# Substitutions in a minibinder against an EGF-like domain-containing protein

A tyrosine stood midway along the target strand at the centre of this site, offering a partner both its backbone and its aromatic ring. The target was an EGF-like domain-containing protein from leotiomyceta, and the binder was a 78-residue minibinder. All structures and binding effects here were model predictions, and experiments might show otherwise.

Target sequence: MQLSIFTLALVAVSGTQAATHEAAACVSNRVSSPMGGTAWSVSYNWQTTYEVLADATECACNYYKARNKGSEWWNTCPDCTFDGTVCNSPEGHIGGDEMEYYCKELCGAQGSEAD

Starting binder: HIELEIIVPLPGGTQKVIEIEGDFDRAVERRIRRILRQAKREAPPDPDRPVRFEMRTRRSDPDYRRLRRLVRRFERSQ

A model of the two together, with the target as the first chain:
């Protein structure tokens, strides 16, 4: 069974990742907060919650795929494909700022999440 | 150290994602159990759309077996 792209797309978000991504989705209601920690420990746990908006993600994916302006790798996304939940670009064309723009300004979401 | 993603189907094609990262202590385990109880209430009663999990926790991590047991117990209760 081919599993949902959430397993592949949203798992590896890292603060050290480059500007481009292989998967992204439009989201709403994103909240991050620490859980735990003590006066004696600097380690604590994090919970991040968001809702993936399939219709907004499809909308944003289509806009990105249709873009034909710009010379940078992330300016266009010719391999962008919506799989029912997430916009995928196997060659990593998705820029975080670009997807955020499509999601928020054109497709009615509150933001984006990328791998 | 654990990295867990809980994917809760919601009505209308929306999916709620809860990502948890950190040490698997008693407080985190209690929080995960609370999240899972809430997920059962929010998810539609559809056996084809279960709550799903992605574990990014290394198999060598001391927390792996404890987390996997919790996840498997929940999956069986669906």
């Amino acid at each position: 069974m081919q599993l949902s792209i959430f397993t592949l797309a949203l798992v590896a978000v890292s603060g050290t990742q480059a500007a481009t991504h292989e998967a992204a989705a439009c989201v709403s209601n994103r909240v991050s907060s620490p859980m735990g920690g003590t006066a004696w420990s600097v380690s604590y746990n994090w919970q991040t919650t968001y809702e993936v908006l399939a219709d907004a993600t499809e909308c944003a994916c289509n806009y990105y795929k249709a873009r034909n302006k710009g010379s940078e790798w992330w300016n266009t996304c010719p391999d962008c494909t919506f799989d029912g939940t997430v916009c995928n670009s196997p060659e990593g064309h998705i820029g975080g700022d670009e997807m955020e723009y499509y999601c928020k300004e054109l497709c009615g979401a509150q933001g984006s999440e990328a791998d | 150290h654990i990295e867990l993603e809980i994917i809760v189907p919601l009505p209308g094609g929306t999916q709620k994602v809860i990502e948890i990262e950190g040490d698997f202590d008693r407080a985190v385990e209690r929080r995960i159990r609370r999240i899972l109880r809430q997920a059962k209430r929010e998810a539609p009663p559809d056996p084809d759309r279960p709550v799903r999990f992605e574990m990014r926790t290394r198999r060598s991590d001391p927390d792996y077996r404890r987390l996997r047991r919790l996840v498997r117990r929940f999956e069986r209760s669906q």

Initially, the binder's second strand paired with that target strand: binder residues 15, 17, 19 and 21 made backbone hydrogen bonds to target Val52, Tyr50, Thr48 and Trp46, respectively. From the binder's first helix, Arg31 reached target Met35 and Gln47. Each round made substitutions in the working design, the best binder up to that point.

Round 1. The thing to know about lysine 16 to tyrosine with aspartate 25 to asparagine was that it weakened the predicted interaction. Tyr16 kept the lysine's packing against target Thr49 and added Glu51, while binder loop residue 25 still only grazed target Asn45. These contacts did not explain the loss.

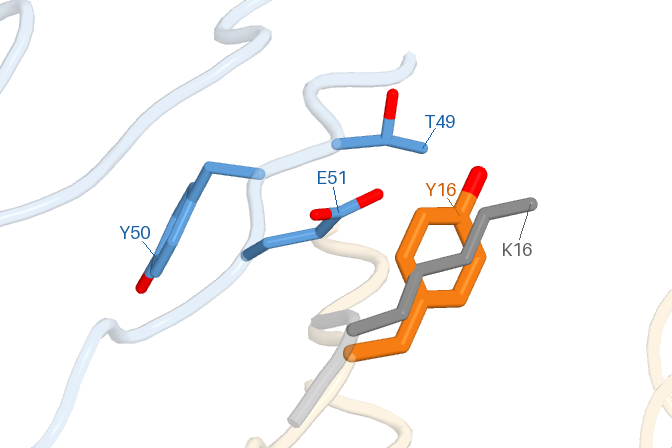
Lysine 16 to tyrosine near target Thr49, Tyr50 and Glu51, with the old side chain gray, the new one orange and target residues blue. These views use one predicted model apiece and draw its polar contacts as dashes; some don't hold up in repeat predictions, and the text doesn't count them.

Round 2. Leucine 10 to tyrosine with isoleucine 20 to valine gave a binder predicted to bind more weakly than the working design. Tyr10 largely lost the leucine's packing against target Glu51, while Val20 settled against target Met35. The lost packing may have outweighed the gain.

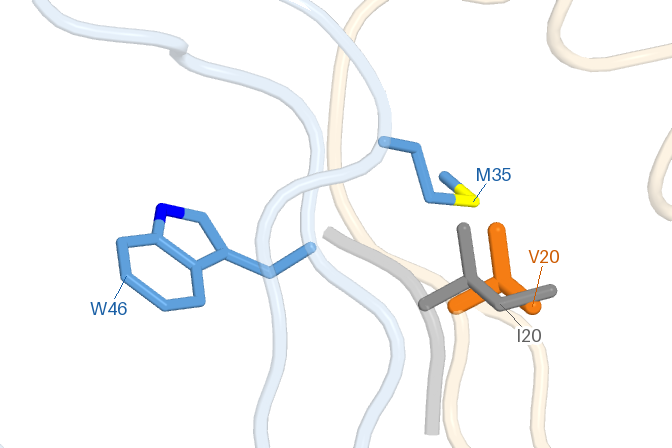
Isoleucine 20 to valine near target Met35 and Trp46.

Round 3. For glutamate 5 to glutamine with glutamine 15 to aspartate, the predicted outcome was a gain of affinity. Residue 5, on the binder's first strand, touched target Phe6 only lightly before and after, and Asp15 kept the backbone bond to target Val52. The contacts offered no clear cause. Both substitutions were carried forward.

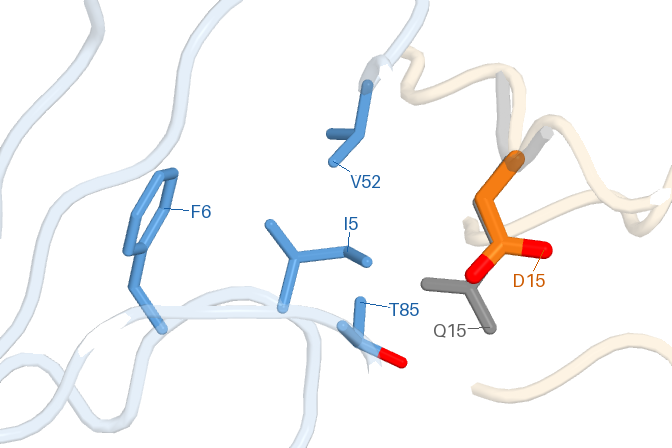
Glutamine 15 to aspartate near target Ile5, Phe6, Val52 and Thr85.

Round 4. With valine 17 to glutamate and glutamate 21 to tyrosine, modelled engagement of the target waned sharply. Val17 had packed against target Ile5 and Tyr50, and Glu21 had paired with the backbone of target Trp46. The variant could not be placed reliably. A charge in the valine's hydrophobic setting was a plausible cause, though Tyr21 may have contributed.

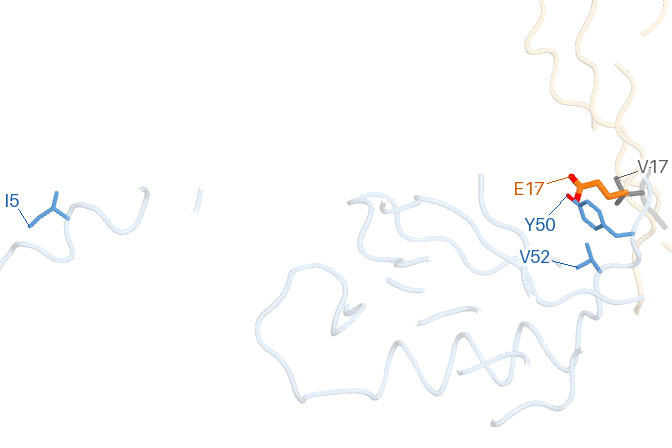
Valine 17 to glutamate near target Ile5, Tyr50 and Val52.

Round 5. Predicted affinity after glutamate 19 to glycine and arginine 56 to leucine was greatly reduced. Gly19 kept the backbone bond to target Thr48 but lost the hydrogen bond and packing with target Tyr50. Glycine also tends to destabilize strands. Binder loop residue 56 lost its contact with target Leu8, so either substitution could have mattered.

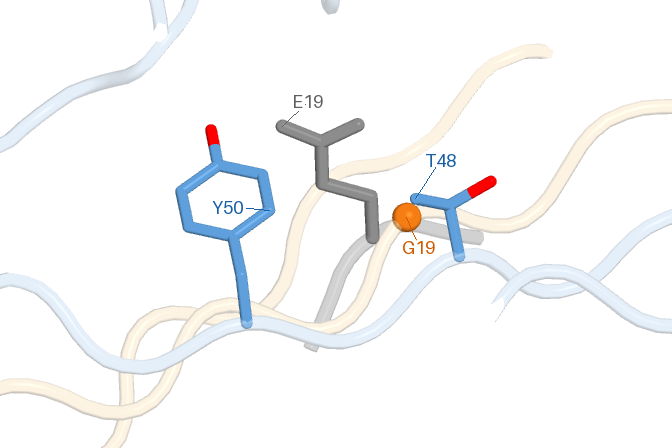
Glutamate 19 to glycine near target Thr48 and Tyr50.

Round 6. Lysine 16 to leucine with isoleucine 35 to threonine was annotated as affinity-reducing in the prediction. Leu16 gave up packing against target Thr49 and merely brushed Tyr50 and Glu51, while binder residue 35 stayed marginal to target Gln47. Lysine's long, flexible chain may have fitted this polar surface better.

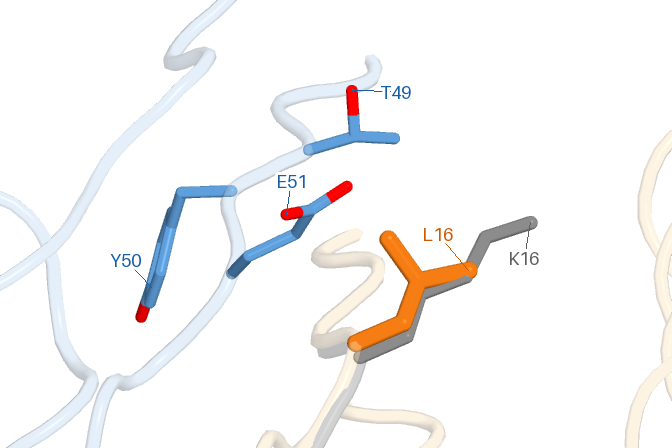
Lysine 16 to leucine near target Thr49, Tyr50 and Glu51.

Round 7. The main point about arginine 31 to isoleucine with glutamate 54 to methionine was that it greatly weakened the computed interaction. Ile31 still lay against target Met35 but could not hydrogen-bond to Gln47. On the binder's third strand, Met54 traded a hydrogen bond to target Ser4 for packing against Phe6. Nonpolar contact apparently did not compensate for the lost bonds.

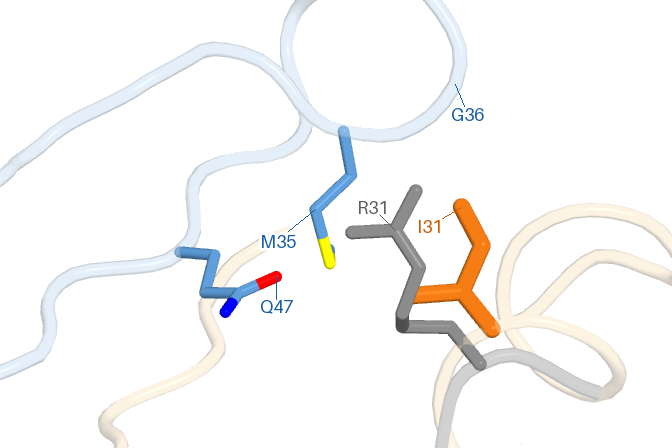
Arginine 31 to isoleucine near target Met35, Gly36 and Gln47.

Round 8. Isoleucine 18 to serine was evaluated with isoleucine 20 to glutamate, and this binder was expected to bind far more weakly than the working design. Both isoleucines had rested against target Gln47, and Ile20 also against target Met35. No reliable binding position emerged, perhaps because polar residues removed both hydrophobic packing and the β-branching that favors a strand.

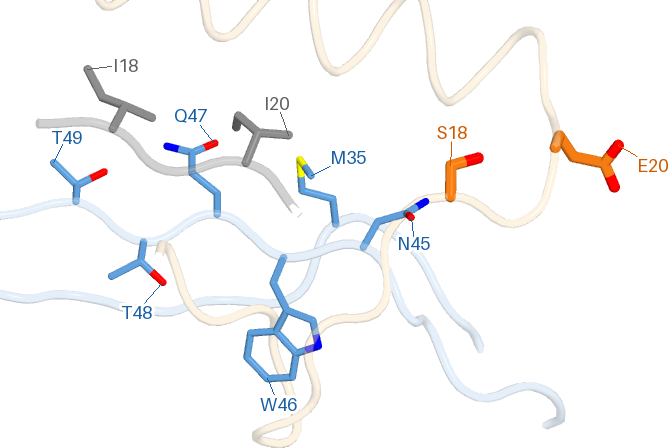
Isoleucine 18 to serine and isoleucine 20 to glutamate, laid onto the earlier pose, near target Met35 and Gln47.

Round 9. For isoleucine 35 to glutamate with arginine 56 to leucine, the predicted outcome was essentially no change in affinity. Glu35 gained packing and a hydrogen bond with target Gln47, and binder residue 56 shifted from target Leu8 to Ala9. Neither was kept. Unless the effects cancelled, this pointed to Gly19 as the main liability in round 5.

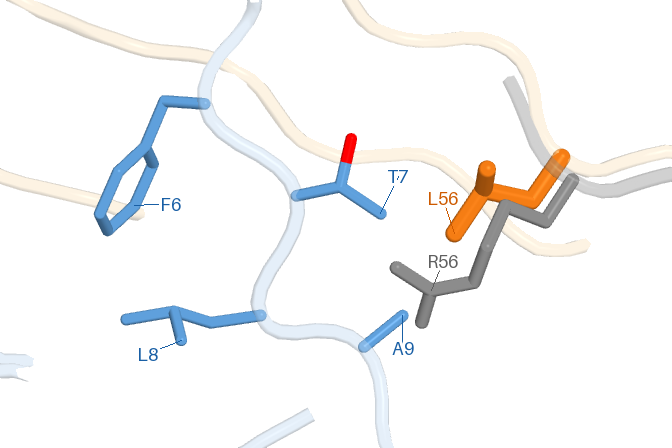
Arginine 56 to leucine near target Leu8 and Ala9.

Round 10. With aspartate 15 to threonine and glycine 22 to threonine, modelled engagement of the target intensified. Thr15 kept the backbone bond to target Val52. Where glycine had made little contact, Thr22 packed against target Met35 and Asn45, hydrogen-bonding to Asn45 and the Met35 backbone, although binder Val28 lost its packing against target Asn45. The new bonds or threonine's preference for strands may have helped. Both substitutions entered the working design.

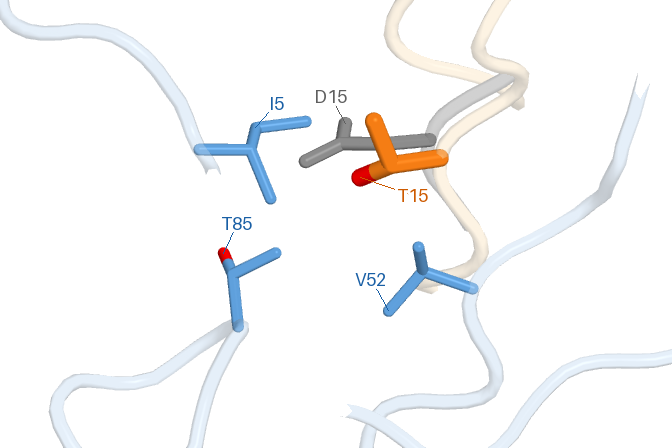
Aspartate 15 to threonine near target Ile5, Val52 and Thr85.

Round 11. Computed affinity after threonine 15 to leucine and isoleucine 18 to threonine was greatly reduced. Thr15 had paired with target Val52 and Ile18 had packed against target Gln47, but the variant had no dependable placement. As in round 8, a smaller, polar residue 18 was a possible cause, though it was never tested alone.

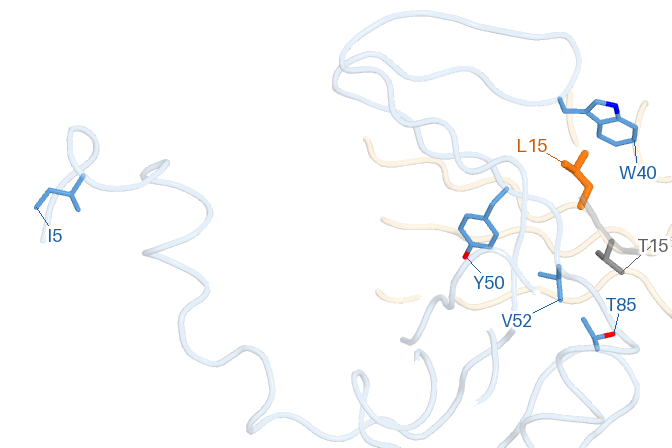
Threonine 15 to leucine near target Ile5, Tyr50 and Val52.

Round 12. Leucine 10 to tyrosine with arginine 31 to alanine was annotated as strongly affinity-reducing in the model. The complex could not be predicted with confidence. Binder Leu10 had no consistent target contact by then, so losing the arginine's hold on target Met35 and Gln47 seemed the likelier cause, although Tyr10 had also featured in the loss in round 2.

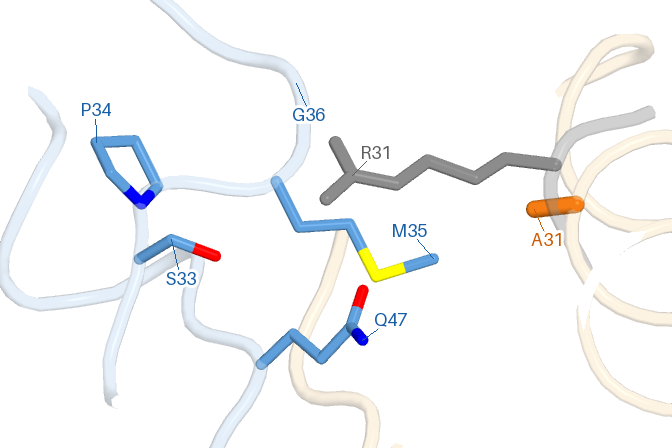
Arginine 31 to alanine, laid onto the earlier pose, near target Met35 and Gln47.

Round 13. The thing to note about lysine 16 to tyrosine with glutamate 19 to alanine was that it severely weakened the predicted interaction. Tyr16 spread from target Thr49 across Tyr50 and Glu51, while Ala19 retained only the backbone bond to target Thr48. Removing the glutamate relieved a close approach to the like-charged target Glu113, but its contacts with target Tyr50 apparently mattered more.

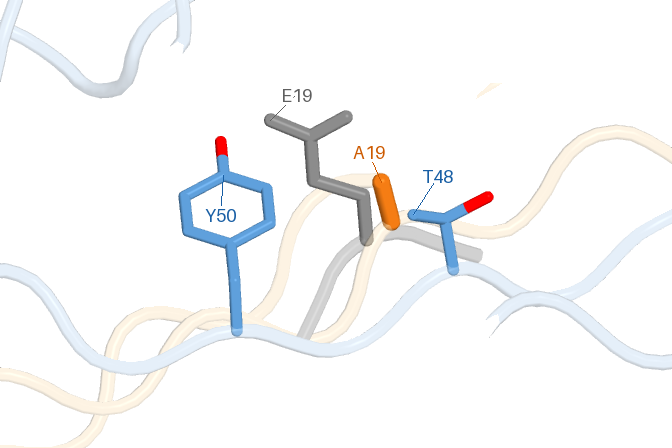
Glutamate 19 to alanine near target Thr48 and Tyr50.

Round 14. Threonine 22 to glycine was evaluated with valine 28 to threonine, and this binder was predicted to bind more strongly than the working design. Restoring Gly22 gave up the bonds to target Met35 and Asn45. However, Thr28, similar to valine in shape but bearing a hydroxyl, hydrogen-bonded to target Asn45 from the helix, and binder Ile20 gained packing against target Gln47. The helix may have been the better place for a partner to that asparagine. Both substitutions were kept.

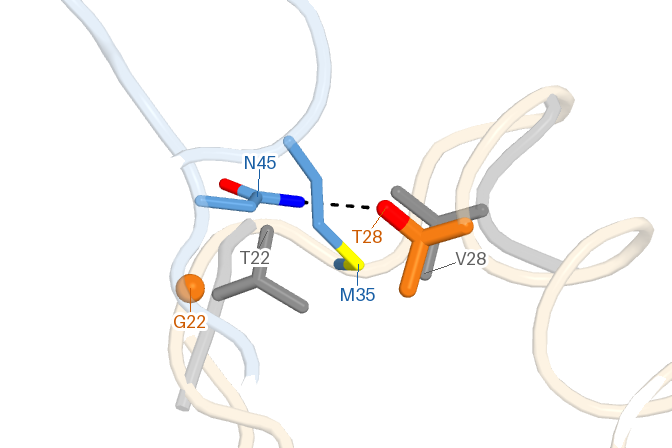
Threonine 22 to glycine and valine 28 to threonine near target Met35 and Asn45, with the old binder laid onto the new pose.

Round 15. For leucine 4 to isoleucine with arginine 31 to phenylalanine, the predicted outcome was a large loss of affinity. Ile4 lost only a faint contact with target Gln2. Phe31 packed against target Met35 and Gln47 without the arginine's hydrogen bond, and binder Ile20 lost its packing against both. Bulk again seemed a poor replacement for a hydrogen-bond donor.

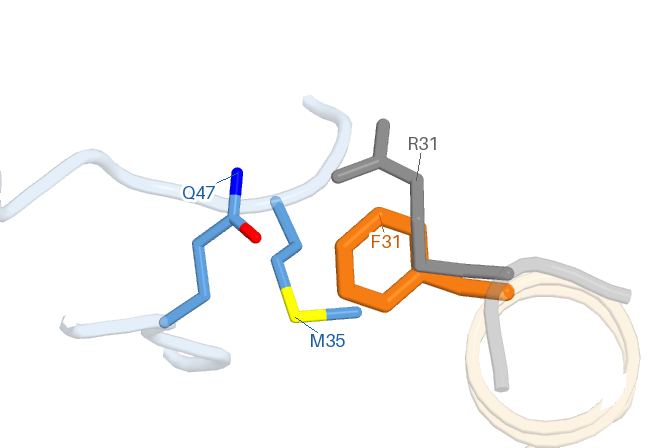
Arginine 31 to phenylalanine near target Met35 and Gln47.

Round 16. With leucine 4 to phenylalanine and glutamate 19 to leucine, computed engagement of the target waned. Phe4 made no lasting target contact. Leu19 kept the backbone bond to target Thr48 and reached target Leu10, but lost the glutamate's contacts with target Gln2 and Tyr50, which probably cost more than the new packing returned.

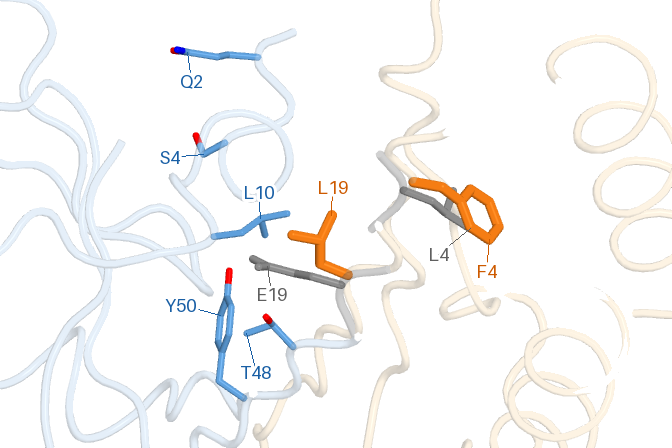
Glutamate 19 to leucine and leucine 4 to phenylalanine near target Gln2, Leu10, Thr48 and Tyr50.

The best design came from round 14. It had a confidently modelled interface and was predicted to bind far better than the start. Its net substitutions were glutamate 5 to glutamine, glutamine 15 to threonine and valine 28 to threonine.

Final binder: HIELQIIVPLPGGTTKVIEIEGDFDRATERRIRRILRQAKREAPPDPDRPVRFEMRTRRSDPDYRRLRRLVRRFERSQ

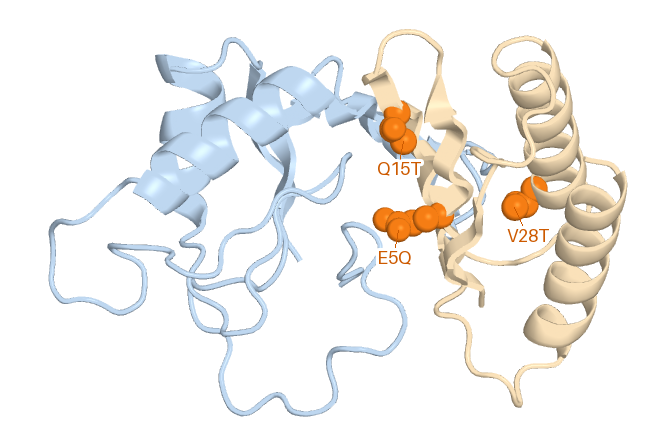
The final complex, with the target pale blue, the binder pale orange and side chains that differ from the start as orange spheres.

The predictions favored a binder strand paired along target Trp46 to Ala54, with β-branched hydrophobic side chains: Val17 against target Phe6 and Tyr50, Ile18 against target Gln47, and Ile20 against target Met35 and Gln47. They also favored side chains that both packed and hydrogen-bonded, namely Glu19 for target Tyr50 and Arg31 for target Met35 and Gln47. Around this core, the preferred binder had Thr15 in the strand, Lys16 against target Thr49, and neutral polar partners for target Asn45 (Thr28) and Ser4 (Gln5).

The predictions disfavored variants with polar residues at binder positions 17, 18 or 20, nonpolar ones at 19 or 31, or tyrosine or leucine at 16. Extra packing alone did not reliably help. Because substitutions always came in pairs, these preferences for individual positions remained inferences.